Designing a minibinder for a bacterial HicB-like antitoxin

The binder covers a surface of the target made of an exposed strand edge and the helix beside it, where a hydrophobic patch lies among acidic side chains. The target is a bacterial protein containing a HicB-like antitoxin domain, and the binder has 83 residues. All structures and binding outcomes here are computer predictions, not measurements.

Target sequence: MENSSKKLYNYTVLLEKEQDGGYHAFCPVLKGCHSQGDTFEEAVENITEAIELYLESLMADHQPIPKEDLIVKPLTIIV

Starting binder: SEEARERLVAPIKEHVRRIFERRGEEVEIEEEEAGDLYTMTFESDKGRKTEAELRREDDDRFLIRIERPKGWWIELTMQVEDR

Co-folded model of the target and the binder:
Amino acid sequence: MENSSKKLYNYTVLLEKEQDGGYHAFCPVLKGCHSQGDTFEEAVENITEAIELYLESLMADHQPIPKEDLIVKPLTIIV
Amino acid sequence: SEEARERLVAPIKEHVRRIFERRGEEVEIEEEEAGDLYTMTFESDKGRKTEAELRREDDDRFLIRIERPKGWWIELTMQVEDR
């Protein structure tokens, strides 16, 4: 609702469930951006912070902000 | 150059400090320079830590790693223009 001083960025995050019950998350469009958490929600909160820092680092040096042209398409393969 | 590194260091400090401040935490920063490596350690008044390393790969290119232990990390390479 209030958005006059900030830009909105939308990025897809993928999570991998670890065998020990935790989660590993990464942002495919932002190479090198990762998080870990004991719960799904924790991993998401952590990568949100990582994404914020990643983007601010790029903006501080006037680097282009990657736009997400990612398409996620689940496939069913029968062998 | 030192000027290129300073252009990266200052915004990193400000943003990391702001992350802590949004959680109600004050942070102290320890900085160390050793050759091509510049390290910043942020420690909050509640014991949280964030570590940032900038390694110079050449005159204007830096490998940057920023990490909150047990939480998240980012790694990126920045080519800093001479200005």

At the start, the binder's first helix lies along the target's helix, and its fifth strand pairs with the target's strand edge. Every substitution is in the binder, and each variant is built on and compared with the running best, initially the starting design.

Could you tell me whether R68Q + M78E loses or gains affinity? R68 hydrogen-bonds to target N46 and forms a salt bridge with E49, while M78 rests against target S57, L58, D61 and Q63.

Result: It is predicted to lose affinity, and no reliable pose emerges. Removing a salt bridge and placing a carboxylate near target L58 and D61 could each be costly.

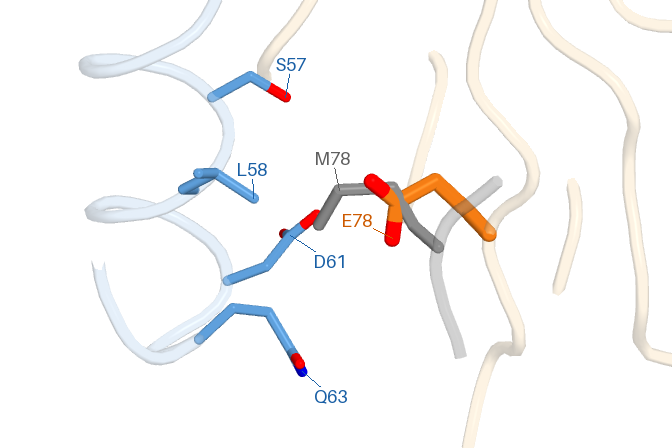
M78E beside target S57, L58, D61 and Q63, with the old side chain gray, the new one orange and target residues blue. In every panel, a dashed line is a polar contact in that particular model; only those that persist from model to model count as bonds in the text.

Does I66Y + W72Y bind more tightly than the running best? I66 touches target L53. W72 lies against target S35, N46, E49, A50 and L53, and hydrogen-bonds to E49.

Result: No; modelled binding is weaker, with no dependable placement. Both residues border target L53, so reshaping them together may spoil the fit there.

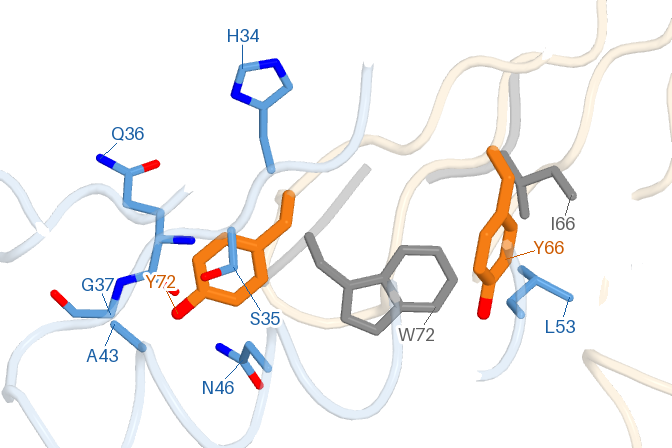
W72Y and I66Y laid onto the earlier pose, near target S35, N46 and L53.

Does L8A + E28T + T77E hold on to the target more tightly? L8 touches target D61, while E28 and T77 have no lasting contact.

Result: Seemingly not; its predicted grip stays similar. A8 and T28 make no stable contact. The backbone of E77 bonds to target Q63 in place of Q79's, and M78 leaves target S57 and L58. Gains and losses may cancel, and the starting design stays.

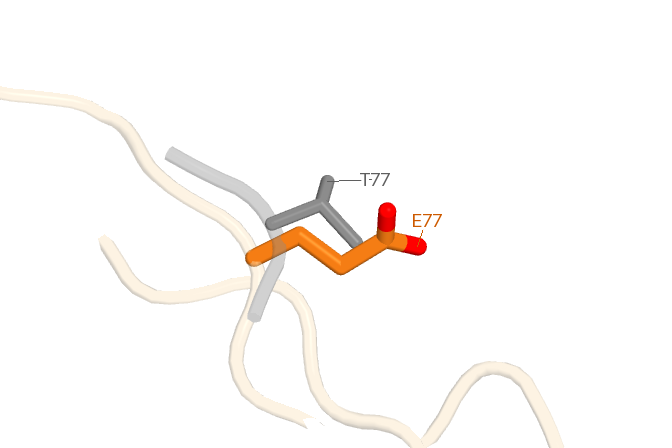
T77E, with no target residue close enough to be drawn.

Briefly: H15K + R22Y and binding? H15 sits against target E52, L53 and E56, hydrogen-bonding to E56, and R22 forms a salt bridge with target E52.

Result: The pair is predicted to impair it, and the pose becomes uncertain. Tyrosine cannot keep the salt bridge, and lysine may be a poor stand-in for the compact histidine ring.

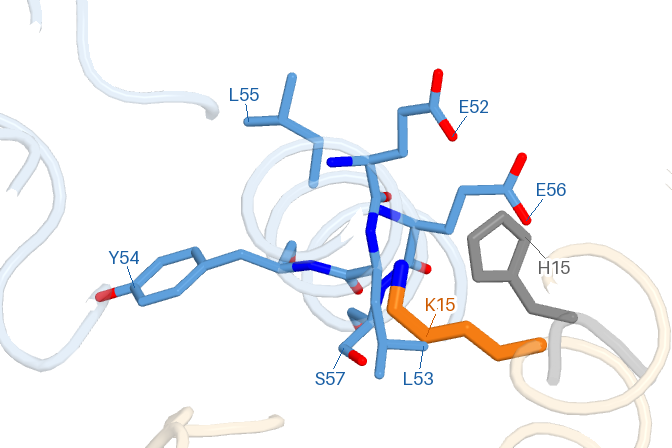
H15K laid onto the earlier pose, near target E52, L53 and E56.

Thinking about R18H + I66L + E75V: worth it? R18 forms a salt bridge with target E56, I66 touches target L53, and E75 pairs through its backbone with target G32.

Result: Probably not; binding is predicted to fall. H18 only grazes target K6, L66 makes no lasting contact, and V75 pairs with target H34 as the binder shifts. Binder R22 and R23 also lose their salt bridges, so poorer charge pairing is a plausible cause.

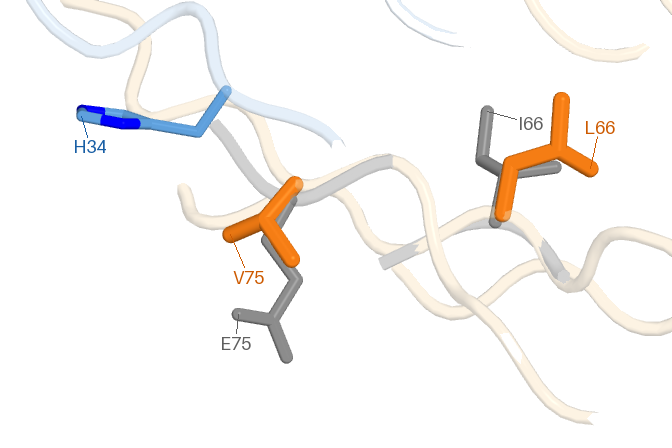
E75V and I66L near target H34, with the old binder laid onto the new pose.

What is the impact of R18F + I66Y on binding strength? R18 pairs with the charge of target E56, and I66 meets target L53.

Result: Predicted strength decreases sharply, with no trustworthy pose. Phenylalanine cannot form a salt bridge, and tyrosine may crowd position 66. Both I66Y variants fare poorly, though neither isolates it.

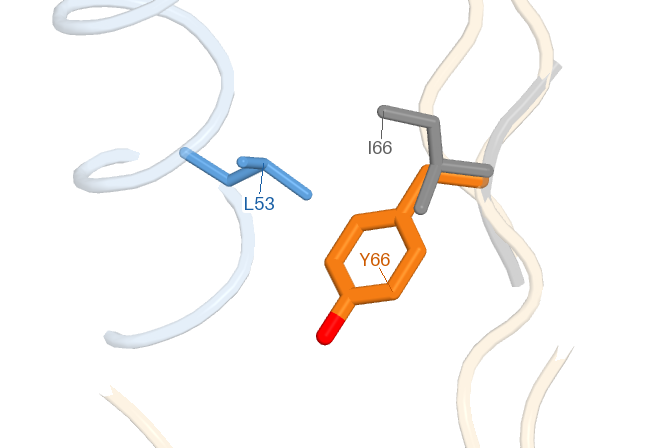
I66Y laid onto the earlier pose, near target L53.

Could you tell me whether F20Y + E81Q loses or gains affinity? F20 has no regular target contact, and E81 just brushes target D61.

Result: It is predicted to gain affinity and becomes the running best. Y20 stays off the target, while Q81 makes a backbone hydrogen bond to target D61 and leans on Q63. The pose shifts, bringing binder R7 onto target D61 and L8 onto S57, while R22 loses target E52. Removing a negative charge near D61 may help, but Y20 could also contribute indirectly.

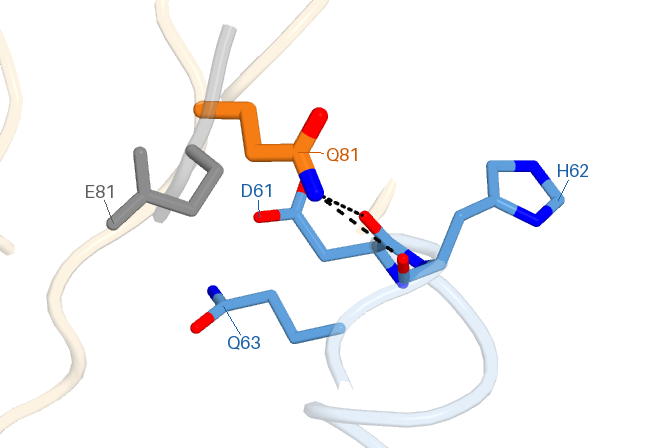
E81Q near target D61, H62 and Q63, with the old binder laid onto the new pose.

Does R7K + L76A bind more tightly than the running best? R7 lies against target D61 in a salt bridge, and L76 nestles among target A50, L53 and Y54.

Result: No; modelled binding is much weaker. K7 keeps the salt bridge, but A76 scarcely reaches target G32, C33 and Y54. The likelier cause is that alanine leaves the hydrophobic patch underfilled.

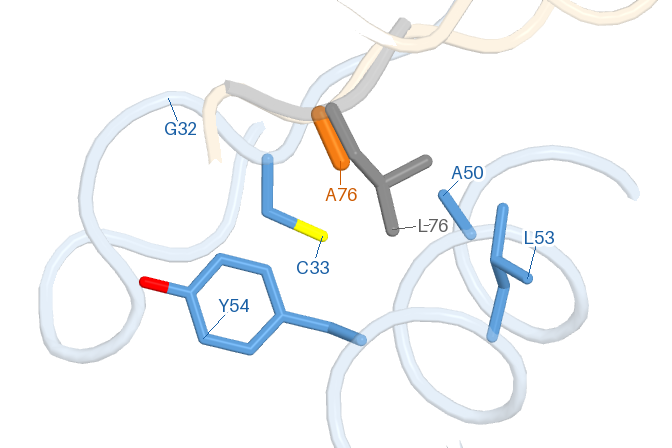
L76A near target G32, C33, A50, L53 and Y54.

Does L8F + P11K + E75R hold on more tightly? L8 touches target S57, P11 meets target E56, S57 and A60, and E75 now pairs by its backbone with target H34.

Result: Seemingly not; its predicted grip loosens greatly, and no pose is convincing. Larger side chains at 8 and 11 may push the helices apart, so added positive charge is no sure help on this acidic surface.

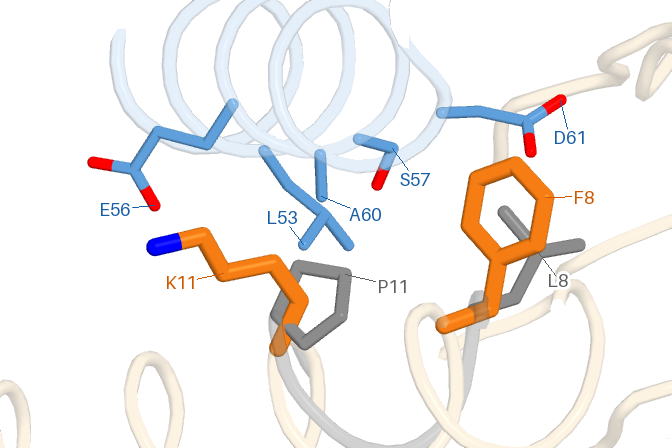
P11K and L8F near target E56, S57, A60 and D61.

Briefly: H15I + R68L + E75L and binding? H15 touches target E49 and L53, hydrogen-bonding to E49. R68 bonds to target N46 and forms a salt bridge with E49, and E75 pairs with target H34.

Result: The set is predicted to impair it. I15 lies against target E49, E52 and L53, L68 touches only N46, and L75 keeps the backbone pairing. Target E49 loses polar partners, which nonpolar contact probably cannot replace.

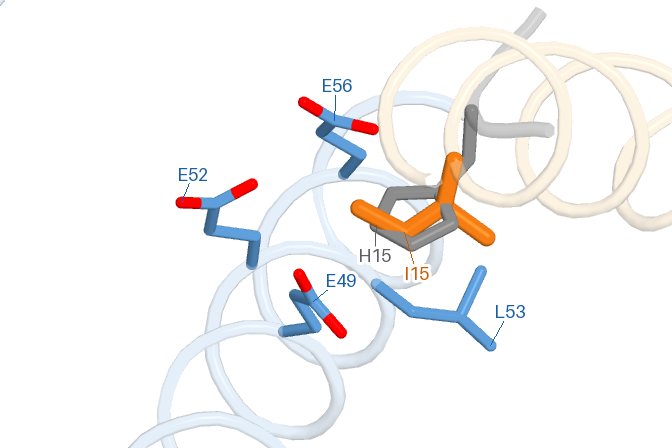
H15I near target E49, E52, L53 and E56.

Thinking about I74A + L76T: worth it? I74 rests on target N46, E49 and A50, and L76 on target A50, L53 and Y54.

Result: Probably not; predicted binding falls steeply, leaving no credible pose. These side chains project from the same face of the strand, and shrinking both likely hollows out the interface core.

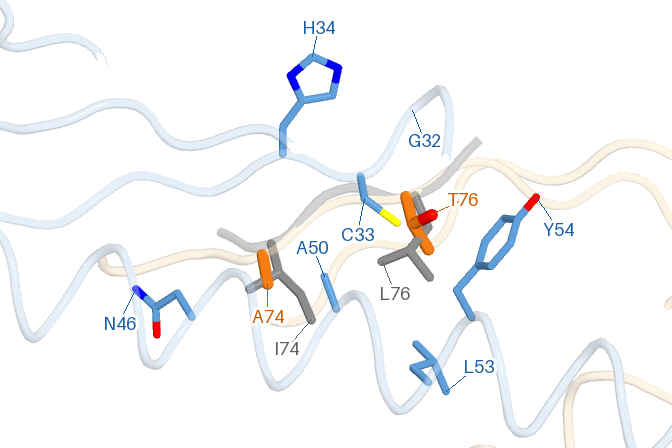
L76T and I74A near target N46, A50, L53 and Y54.

What is the impact of R18A + I66R + Q79M? R18 forms a salt bridge with target E56, I66 touches target L53, and the backbone of Q79 bonds to target Q63.

Result: Predicted binding strength drops a long way, and the placement is unreliable. The lost salt bridge and a charge beside target L53 are both suspects, whereas methionine could in principle keep a backbone bond.

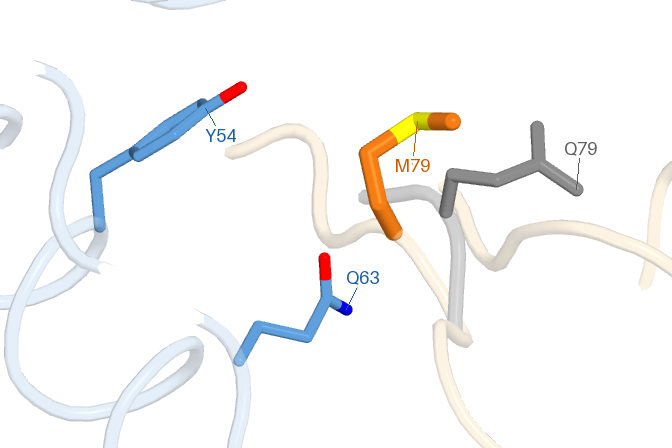
Q79M laid onto the earlier pose, near target Y54 and Q63.

Could you tell me whether L8V + P11W loses or gains affinity? L8 contacts target S57, and P11 contacts target E56, S57 and A60.

Result: It is predicted to lose affinity. V8 falls out of contact, and W11 lies on target L53, S57 and A60. The binder moves and R7 loses its salt bridge to target D61, suggesting that the large ring displaces the helix.

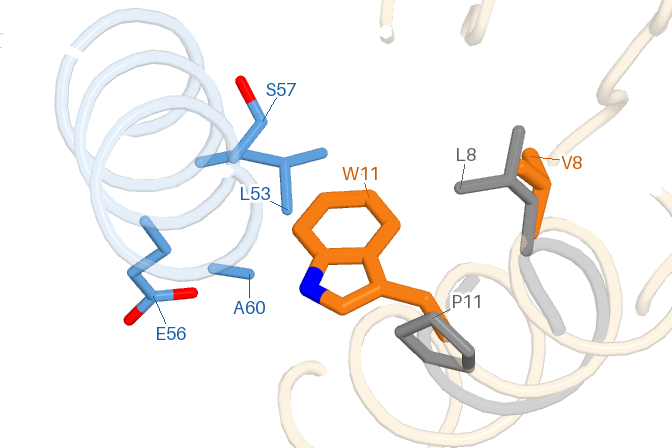
P11W and L8V near target L53, E56, S57 and A60, with the old binder laid onto the new pose.

Does R18K + E75M + M78F bind more tightly than the running best? R18 forms a salt bridge with target E56, E75 pairs with target H34, and M78 covers target Y54, S57 and L58.

Result: No, modelled binding is essentially unchanged, and the running best stays. Each new residue keeps the same partners, probably because what matters is preserved: positive charge at 18, backbone at 75 and hydrophobic bulk at 78.

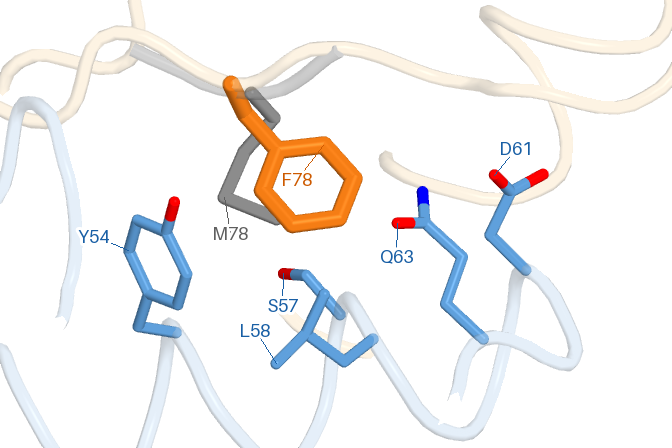
M78F near target Y54, S57 and L58.

Does P11V + R23K + W72Y hold on more tightly? P11 touches target E56, S57 and A60, and R23 has no lasting contact. W72 now lies on target Q36, G37 and D38, hydrogen-bonding to D38.

Result: Seemingly yes, by a large predicted margin, and it becomes the running best. V11 touches target E56, and K23 stays free. Y72 lies on target E42 and N46 and hydrogen-bonds to E42. Binder W73 gains contact with target H34 and S35, and H15 bonds to target E56 again. Tyrosine may seat the strand better, but credit cannot be divided. W72Y fared worse earlier, alongside I66Y and from another pose, so context seems to matter.

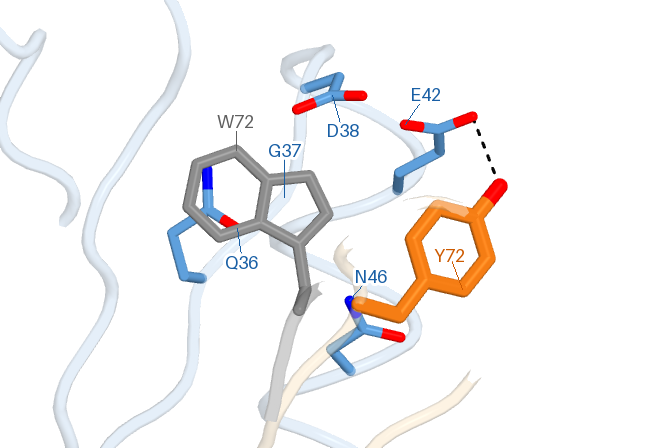
W72Y near target Q36, G37, D38, E42 and N46.

Briefly: H15A + T77E and binding? H15 hydrogen-bonds to target E49 and E56 and touches L53, while T77 now pairs by its backbone with target G32.

Result: The pair is predicted to impair it severely. A15 touches only target E56, E77 loses contact, and the pose shifts, taking Y72 off target E42. Losing the histidine's bonds is a likely cause. T77E was tolerated in an earlier variant, but position 77 had no pairing to lose then.

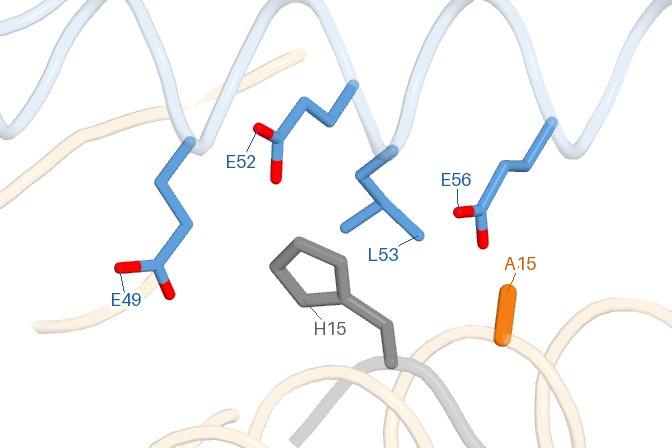
H15A near target E49, E52, L53 and E56.

Thinking about L76T + Q79E: worth it? L76 fits against target C33, A50, L53 and Y54, and the backbone of Q79 bonds to target Q63.

Result: Probably not; a large fall in binding is predicted. E79 keeps its bond, but T76 reaches only target Y54. As in the other variants that shrink L76, poor filling of the patch seems responsible, though the added negative charge may contribute.

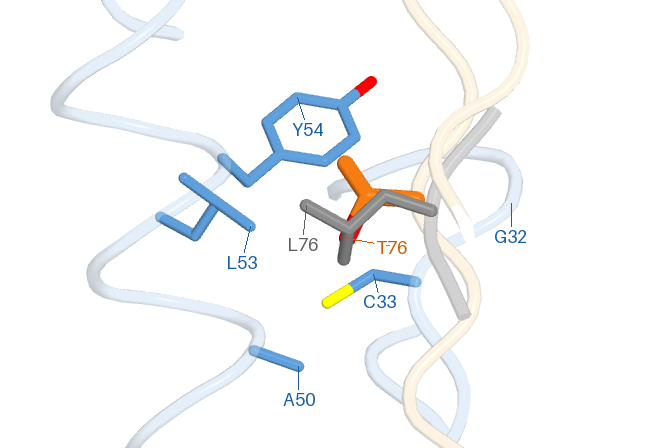
L76T near target C33, A50, L53 and Y54.

What is the impact of H15A + Q79R + V80P? H15 bridges target E49 and E56, Q79 bonds to target Q63, and V80 rests on target D61.

Result: Predicted binding strength decreases greatly. A15 touches only target E56, R79 hardly meets Q63, and P80 loses contact. The pose shifts, and binder W73 loses its backbone pairing with target Q36. Both H15A variants dislodge the binder similarly, hinting that histidine anchors it, although proline may also distort the tail.

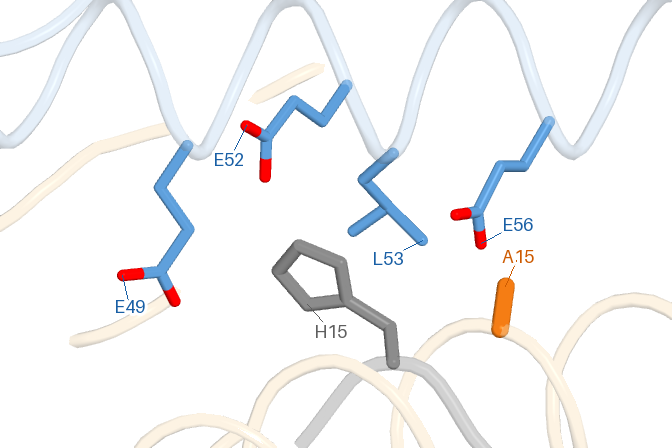
H15A beside target E49, E52, L53 and E56.

The overall best carries P11V + F20Y + R23K + W72Y + E81Q. It is predicted to bind far better than the start, with a confidently modelled interface.

Final binder: SEEARERLVAVIKEHVRRIYERKGEEVEIEEEEAGDLYTMTFESDKGRKTEAELRREDDDRFLIRIERPKGYWIELTMQVQDR

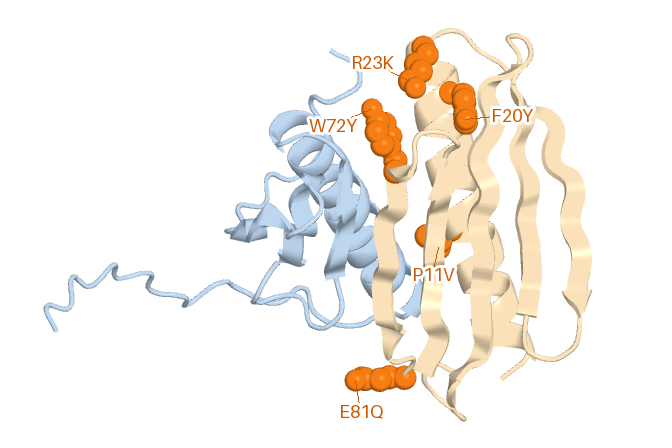
The final complex, with the target pale blue, the binder pale orange and side chains that differ from the start as orange spheres.

The predictions favor a binder strand whose backbone, at 73, 75 and 77, pairs with target Q36, H34 and G32. Substantial hydrophobic side chains should cover the patch around target A50, L53, Y54 and L58: isoleucine at binder 74, leucine at 76, and methionine or phenylalanine at 78. Around this core they favor partners for the target's acids, namely binder H15 for E49 and E56, R68 for E49, arginine or lysine at 18 for E56, R7 for D61 and, in this pose, Y72 for E42. A compact residue at 11 and a neutral one at 81 also appear suitable.

They disfavor shrinking 74 or 76, replacing H15 or I66, adding bulk at 8 or 11, and removing the positive charge at 18 or 68. Because every variant combines substitutions, these preferences remain inferences.